The target was a phage tail assembly chaperone-like domain-containing protein from Clostridia.

Target sequence: MQVENSVKPNKRFIIEDLGNGKCTVSFFYNIVEETVEENDKRYLYDMYTIELDNREELSEEIENNYEQWLQFAKKEDYEKLAAEVRKKRNELLKDTDKEMCIDRLGLDIPAEISMTNLISCLKQFFEGFSNVYNGKIAKYRQELRDITKQEGFPYHIVWPTKDENKED

Starting minibinder sequence: SSPAIRGYHRLVRILEDGSLSPREHMRAVRRGYHFFRREERRLSRRHRRMDDEDSDWDKVGLLTGLARILRQMQQQVLN

In silico complex, binder last:
């Protein structure tokens, strides 16, 4: 996860005790200094935080195998953020589920249905469905499903909006 | 195309076939109803598991509506 800070990290990683037999380990990688305003500085870097069982030899184990631990933390950070993106995508999909339900398809079922009007009823309903399915809300939902295919996934996501998917 | 859309077109094609008997048309109604209900249940199970990359969920309203139309037609024959 890319972060910005006015203070440069002074260690490659830190361990913070959570007090419940667990700790966090934060790794700092690719630190870049930038001049923001006249004489002001900021530091941009990647920060990867993992939660582990706390143990007394942990700091030494990480120092002795730093590169392997860094790659593990990067993978865990990626998977954590990917899960958060998928969770948000699923919530946005769920918020629009009702716009795909029968009440919004414009279904007008006659009180009596016979073989005389059955085909007409089926076709009118299918046409109503097709208008919604080929409409802007279905396109928005498909862009949400494709969120994991964005080049920046999971770090830099362009979230679709319902109005942005409509062409006049 | 999806099973829902193919099932719709197959049902309509059978019902439009004037060479078939009324009994054969009603058989198609009953079989169509059970097919749409089976597909609706399948999609509902997948949706509960949060299989969010399956666009077939957007067709659950089609299945529900088609099944409801067929069910209402069947109930009026029984009356």
């Amino acid at each position: 996860m890319q972060v910005e800070n006015s203070v440069k990290p002074n260690k490659r990683f830190i361990i913070e005790d959570l007090g419940n037999g667990k700790c966090t380990v934060s790794f700092f990688y690719n630190i870049v200094e930038e001049t923001v305003e006249e004489n002001d500085k900021r530091y941009l870097y990647d920060m990867y935080t993992i939660e582990l069982d706390n143990r007394e030899e942990l700091s030494e184990e990480i120092e002795n195998n730093y590169e392997q631990w860094l790659q593990f933390a990067k993978k865990e950070d990626y998977e954590k953020l990917a899960a958060e993106v998928r969770k948000k995508r699923n919530e946005l999909l769920k918020d629009t589920d009702k716009e795909m339900c029968i009440d919004r398809l414009g279904l007008d079922i006659p009180a009596e249905i016979s073989m005389t009007n059955l085909i007409s009823c089926l076709k009118q309903f299918f046409e109503g469905f097709s208008n919604v399915y080929n409409g802007k809300i279905a396109k928005y939902r498909q862009e949400l499903r494709d969120i994991t295919k964005q080049e920046g996934f999971p770090y830099h996501i362009v979230w679709p909006t319902k109005d942005e998917n409509k062409e006049d | 195309s999806s099973p829902a859309i193919r099932g719709y077109h197959r049902l309509v094609r059978i019902l439009e076939d004037g060479s078939l008997s009324p009994r054969e048309h009603m058989r198609a109604v009953r079989r169509g109803y059970h097919f749409f209900r089976r597909e609706e249940r399948r999609l509902s199970r997948r949706h509960r598991r949060m299989d969010d990359e399956d666009s077939d969920w957007d067709k659950v309203g089609l299945l529900t509506g088609l099944a409801r139309i067929l069910r209402q037609m069947q109930q009026q024959v029984l009356n």

All structures and binding outcomes here were predicted, and none were measured.

The first mutant of the binder combined R68->Y and Q76->N in helix 3. R68 had grazed target I109, while Q76 lay against target E112 and hydrogen-bonded to the I113 backbone. Predicted affinity was similar to that of the starting design, which remained the reference. The shorter N76 kept the hydrogen bond, and Y68 met target I102, perhaps offsetting contacts lost elsewhere.

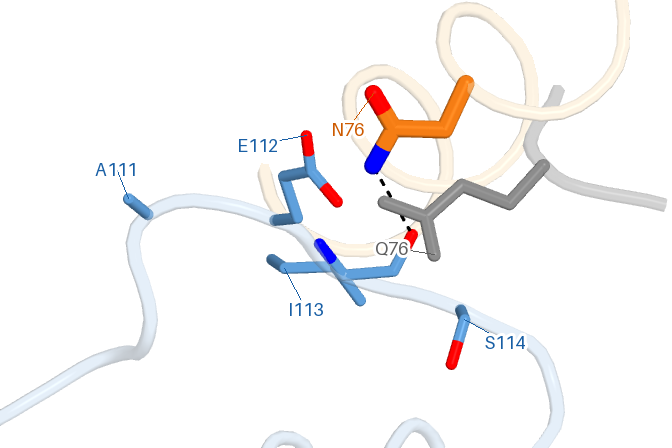
Q76->N beside target A111, E112, I113 and S114, with the old side chain gray, the new one orange and target residues blue. In every panel, a dashed line is a polar contact in that particular model; the text counts only contacts that most of the models share.

Next came I5->F, E53->D and I69->E. In helix 1, I5 had touched target F126; loop residue E53 had brushed target R86 and R89; and I69 in helix 3 had nestled among target I109, I113, C121, L122 and F125. With these mutations, binding was likely to be comparable, and the reference stood. The pose shifted: F5 also reached target F129 and Y133, D53 formed salt bridges with target R86 and R89, and E69 paired with target R104. These gains may have balanced the loss of the isoleucine's packing.

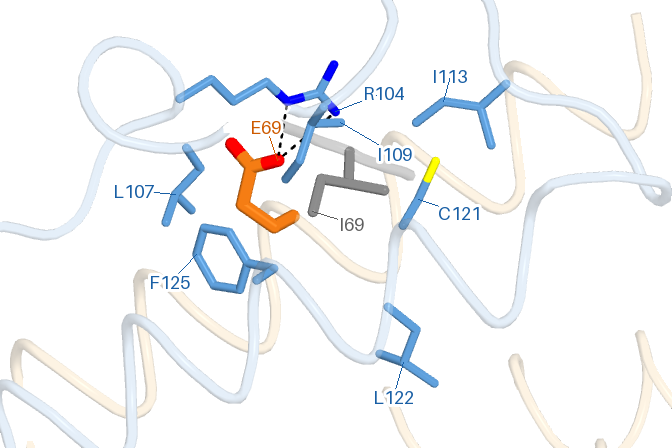
I69->E with target R104, I109, I113, C121, L122 and F125.

W57->N and L70->V altered helix 3, where W57 had skimmed target R141 and R145 and L70 had rested on target L122. Binding was expected to decrease sharply relative to the reference. No reliable complex emerged. Both replacements were smaller and less favorable to a helix, which may have weakened the binder's fold.

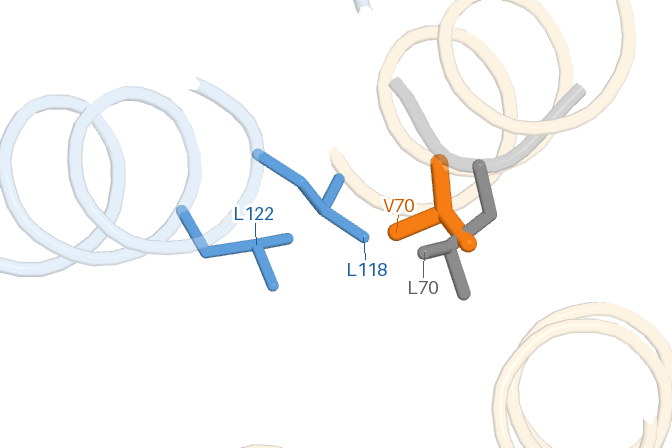
L70->V overlaid on the earlier pose, near target L118 and L122.

Another mutant combined D58->E, L62->N and L70->T in helix 3. D58 had formed salt bridges with target R141 and R145, L62 had contacted target F125, F126 and F129, and L70 had met target L122. Predicted affinity was far lower, and the binder could not be placed with confidence. Polar side chains probably suited the leucines' hydrophobic surroundings poorly.

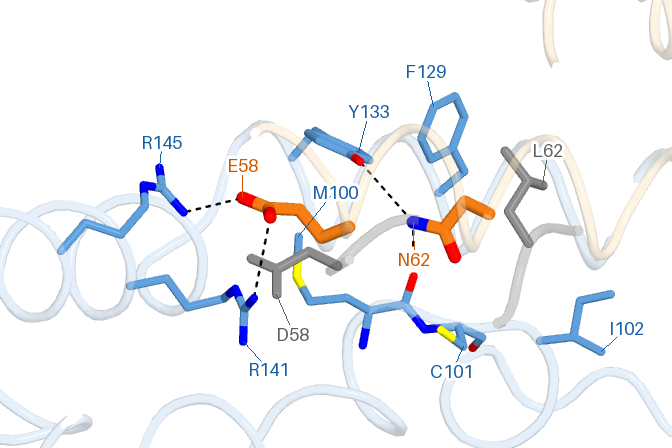
D58->E and L62->N with target M100, F129, Y133, R141 and R145.

L62->Y replaced the same leucine, while Q72->V removed a helix 3 amide that had hydrogen-bonded to the backbone of target P110 and A111. Binding was likely to be much poorer. Y62 spread toward target M100, L105 and V132 but left F126, and V72 merely leaned on target I113. Lost hydrogen bonds, together with lost salt bridges to target K123 and R145, may have outweighed the broader packing.

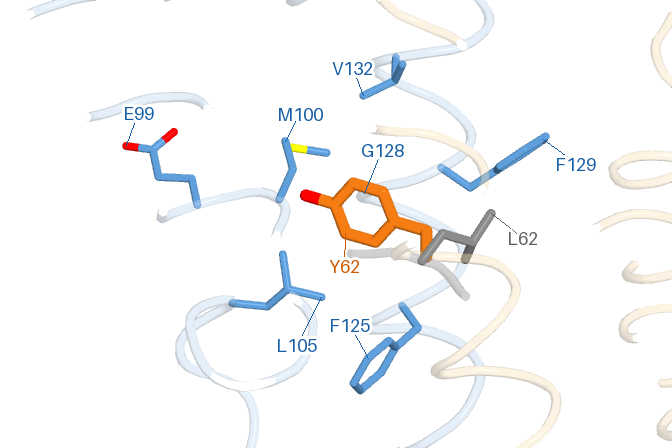
L62->Y among target M100, L105, F125, F129 and V132.

D58->L removed the aspartate paired with target R141 and R145, and M73->Q replaced a helix 3 methionine lying against target I113, S114, M115 and L118. Binding was expected to stay level with the reference, which was retained. L58 only grazed target D97, whereas the similarly long Q73 kept most of the methionine's contacts. The D58 salt bridges thus appeared dispensable in this setting.

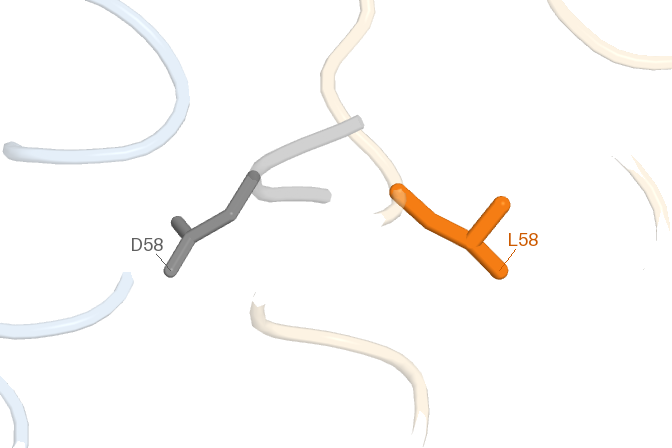
D58->L with the old binder overlaid on the new pose and no target residue near enough to draw.

Y8->A, D58->S and L62->F were then combined. Y8 in helix 1 had covered target L122 and F126, D58 had paired with the target arginines, and L62 had met the target phenylalanines. Predicted affinity was far lower, with no dependable pose. Since D58 had been replaceable, losing the tyrosine ring or crowding position 62 seemed the likelier cause.

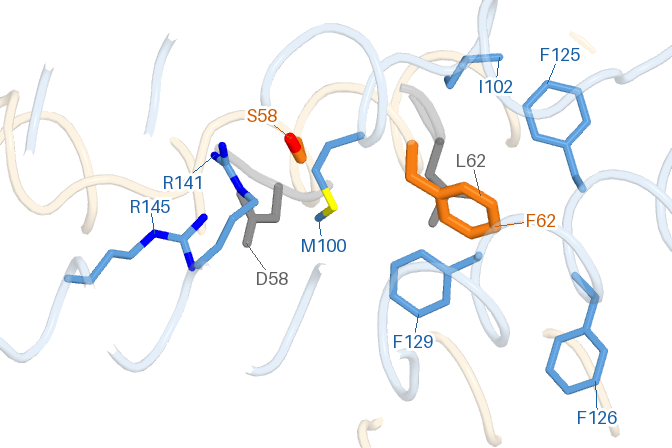
D58->S and L62->F with target F125, F126, F129, R141 and R145.

L62->S and G65->P changed neighboring turns of helix 3. L62 had lain against target F125, F126 and F129, and G65 had only approached target I102 and F125. Binding was likely to be much poorer, and no convincing complex was found. Serine offered little hydrophobic surface, and proline, lacking a backbone amide hydrogen, may have disrupted the helix.

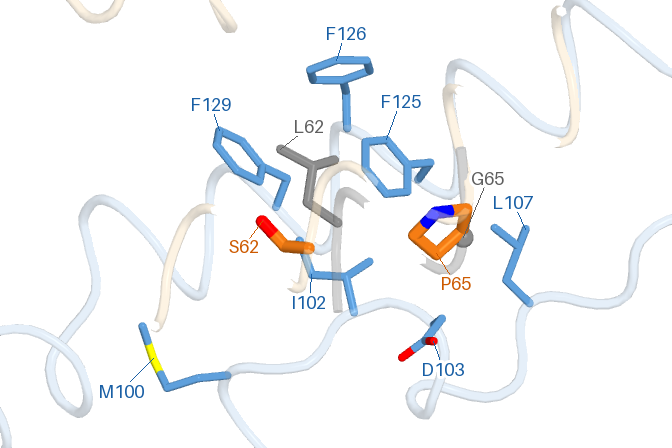
L62->S and G65->P near target I102, F125, F126 and F129.

I5->F and H9->F replaced helix 1 residues that had both touched target F126. Binding was expected to increase, and this mutant became the reference. F9 stayed on F126, while F5 extended to target F129 and Y133. Added aromatic packing plausibly suited this ring-rich surface, although neither mutation was tested alone.

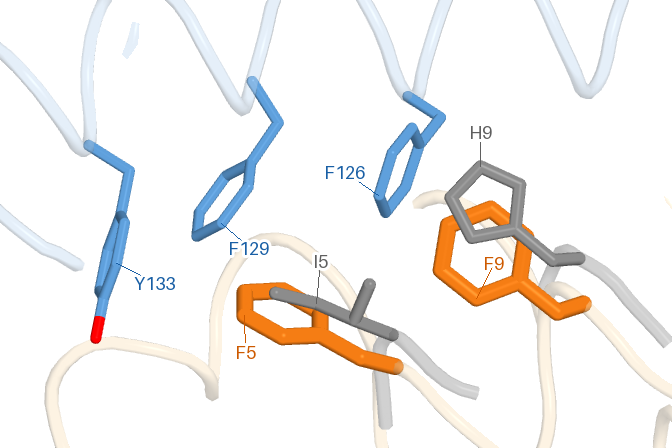
I5->F and H9->F beside target F126, F129 and Y133.

D52->E, E53->D and I69->E were added to that reference. In the loop, D52 had touched target R89 and E53 had lacked a steady partner; I69 had occupied the hydrophobic patch around target C121. Predicted affinity was higher, and all three mutations were carried forward. In a shifted pose, E52 made a backbone hydrogen bond to target R145, D53 paired with target R86 and R89, and E69 with target R104. Binder M73 took over the patch vacated by I69, and V77 occupied the methionine's former site. Charge pairing with preserved packing probably helped, though the second mutant, which shared D53 and E69, had shown no gain without F9 and E52.

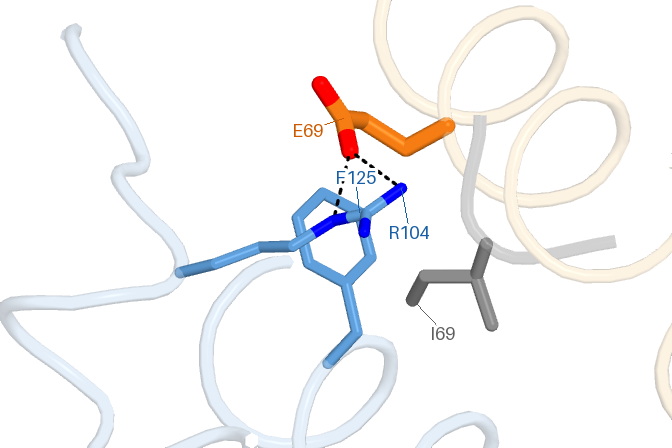
I69->E near target R104 and F125, with the old binder overlaid on the new pose.

D53->E, E69->S and Q72->N followed. D53 had paired with target R86 and R89, and E69 with target R104, which Q72 only brushed. Binding was likely to be much poorer than for the new reference, and no trustworthy pose resulted. Serine could not form a salt bridge, and the longer glutamate may have fitted the arginine pair less well.

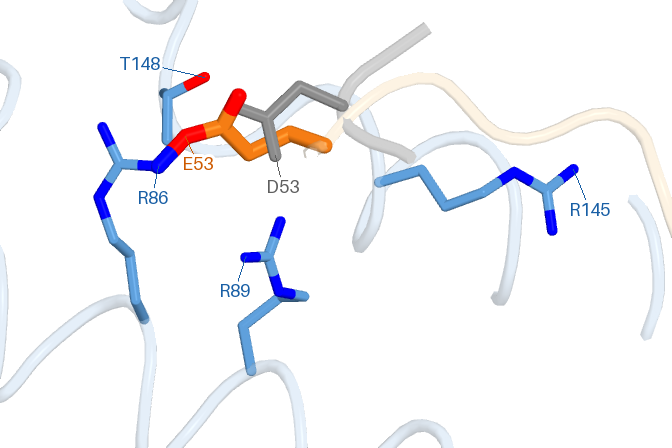
D53->E with target R86, R89, R145 and T148.

The next mutant carried F5->P, H25->E and Q72->N. F5 had covered target F126, F129 and Y133, while H25 in helix 2 and Q72 had grazed target M115 and R104, respectively. Binding was expected to decrease greatly, with the binder's placement unresolved. Proline may have removed packing and distorted helix 1, but N72, shared with the preceding mutant, could also have contributed.

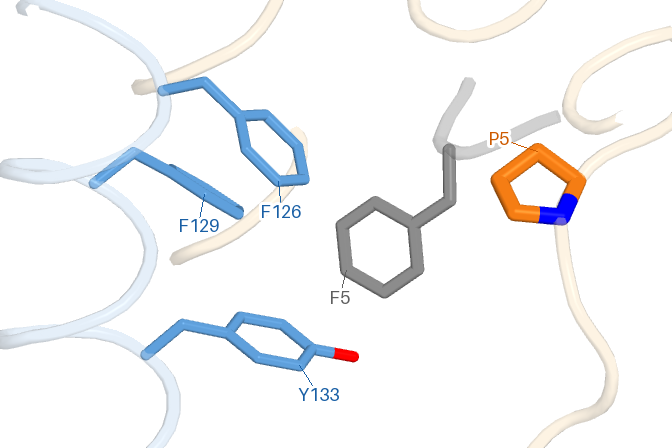
F5->P overlaid on the earlier pose, beside target F126, F129 and Y133.

F5->E replaced the same ring, accompanied by K59->R and Q72->R in helix 3. K59 had rested on target Y133, and Q72 had skimmed target R104. Predicted affinity was similar, leaving the reference unchanged. Both arginines kept those contacts, while E5 touched only target F126. Losing the ring was evidently tolerable here, so that loss alone was unlikely to explain the proline mutant's result.

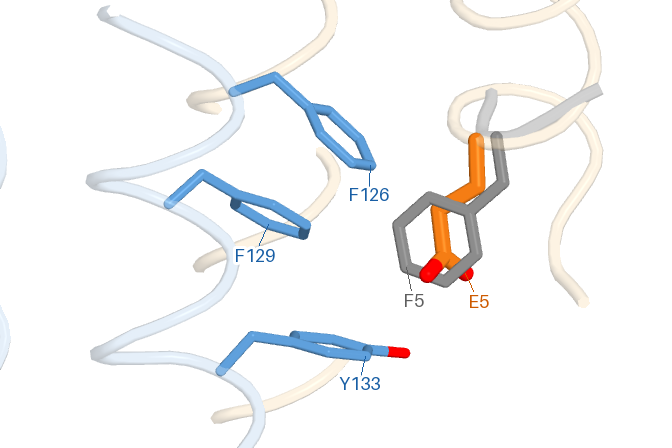
F5->E beside target F126, F129 and Y133.

V29->F, K59->W and Q76->N came next. V29 in helix 2 had contacted target M115 and L118, K59 had met target Y133, and Q76 had hydrogen-bonded to the target A111 backbone. Binding was likely to be much poorer, and no reliable arrangement appeared. The bulky rings may have crowded the interface; N76 had been tolerated, though only in the earlier pose.

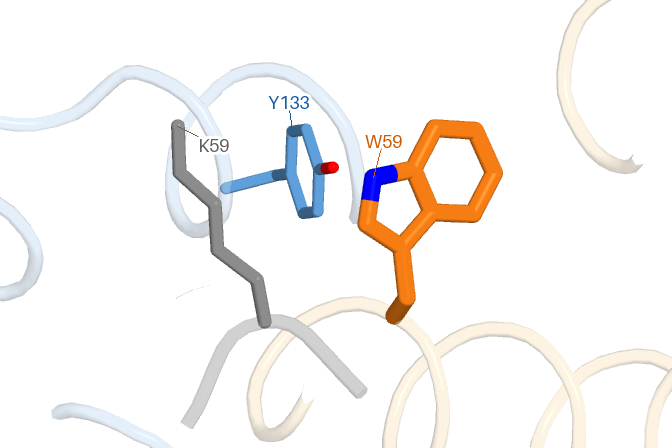
K59->W overlaid on the earlier pose, near target Y133.

H25->I, L63->Y and E69->V were combined. H25 had brushed target M115, L63 in helix 3 had touched target Y133, and E69 had paired with target R104. Binding was expected to decrease greatly relative to the reference. The pose shifted, with I25 on target M115, V69 against target I109, I113 and L122, and Y63 without a steady partner. Hydrophobic residues at 69 resembled the starting design, so losing the salt bridge may have undone the newer arrangement.

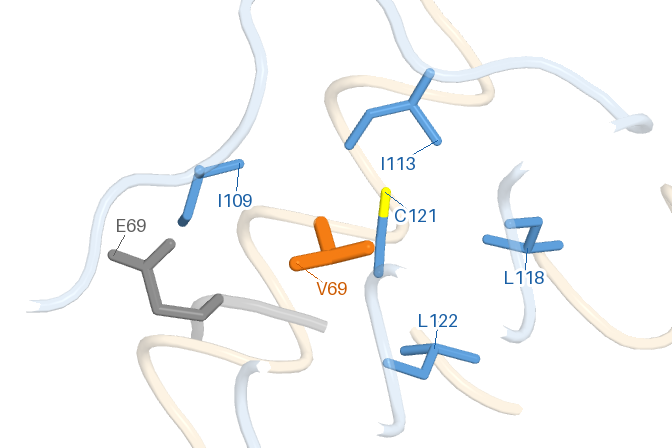
E69->V with target I109, I113, L118, C121 and L122, the old binder overlaid on the new pose.

S55->K, L66->F and V77->M each enlarged a side chain. Loop residue S55 had made a backbone hydrogen bond with target Q142; in helix 3, L66 had met target F125, F126 and F129, and V77 had fitted against target I113, S114, M115 and L118. Predicted affinity was far lower, with no credible pose. Crowding was a plausible cause, as was placing lysine near the target's arginines.

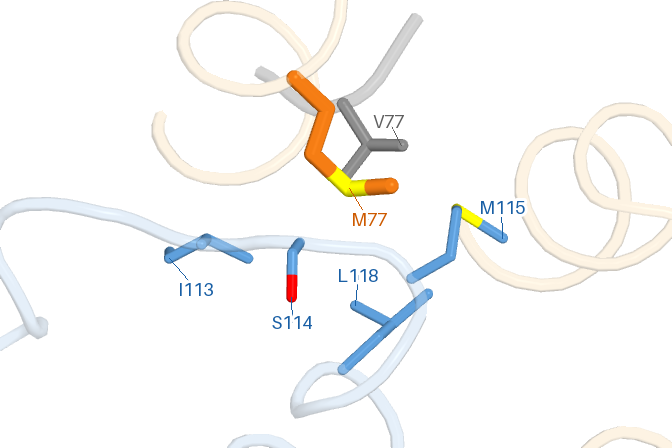
V77->M with target I113, S114, M115 and L118.

The best design carried I5->F, H9->F, D52->E, E53->D and I69->E. Its interface was modelled with confidence, and it was predicted to bind far better than the starting design.

Final sequence: SSPAFRGYFRLVRILEDGSLSPREHMRAVRRGYHFFRREERRLSRRHRRMDEDDSDWDKVGLLTGLARELRQMQQQVLN

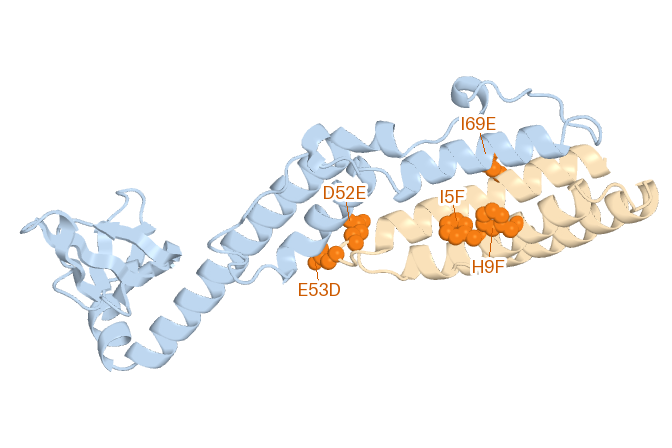
The final complex, with the target pale blue, the binder pale orange and the mutated side chains as orange spheres.

Overall, the predictions favored hydrophobic coverage of the target surface from I113 to Y133. Binder F5, Y8 and F9 supplied rings around target F126, although position 5 also accepted glutamate. L62 and L66 provided aliphatic packing against the target's aromatic residues, while L11, L15, M26, V29, M73 and V77 covered the region around target M115, L118 and L122. Acidic side chains complemented the basic surroundings: binder D53 with target R86 and R89, E69 with R104, E16 with K123 and, less critically in the starting pose, D58 with R141 and R145.

The predictions disfavored mutants that replaced binder L62, shortened L70, put proline into a helix, enlarged snugly fitted residues such as V29, L66 and V77, or removed E69 once it was paired. Because mutations always came in groups, these preferences described combinations more securely than single residues.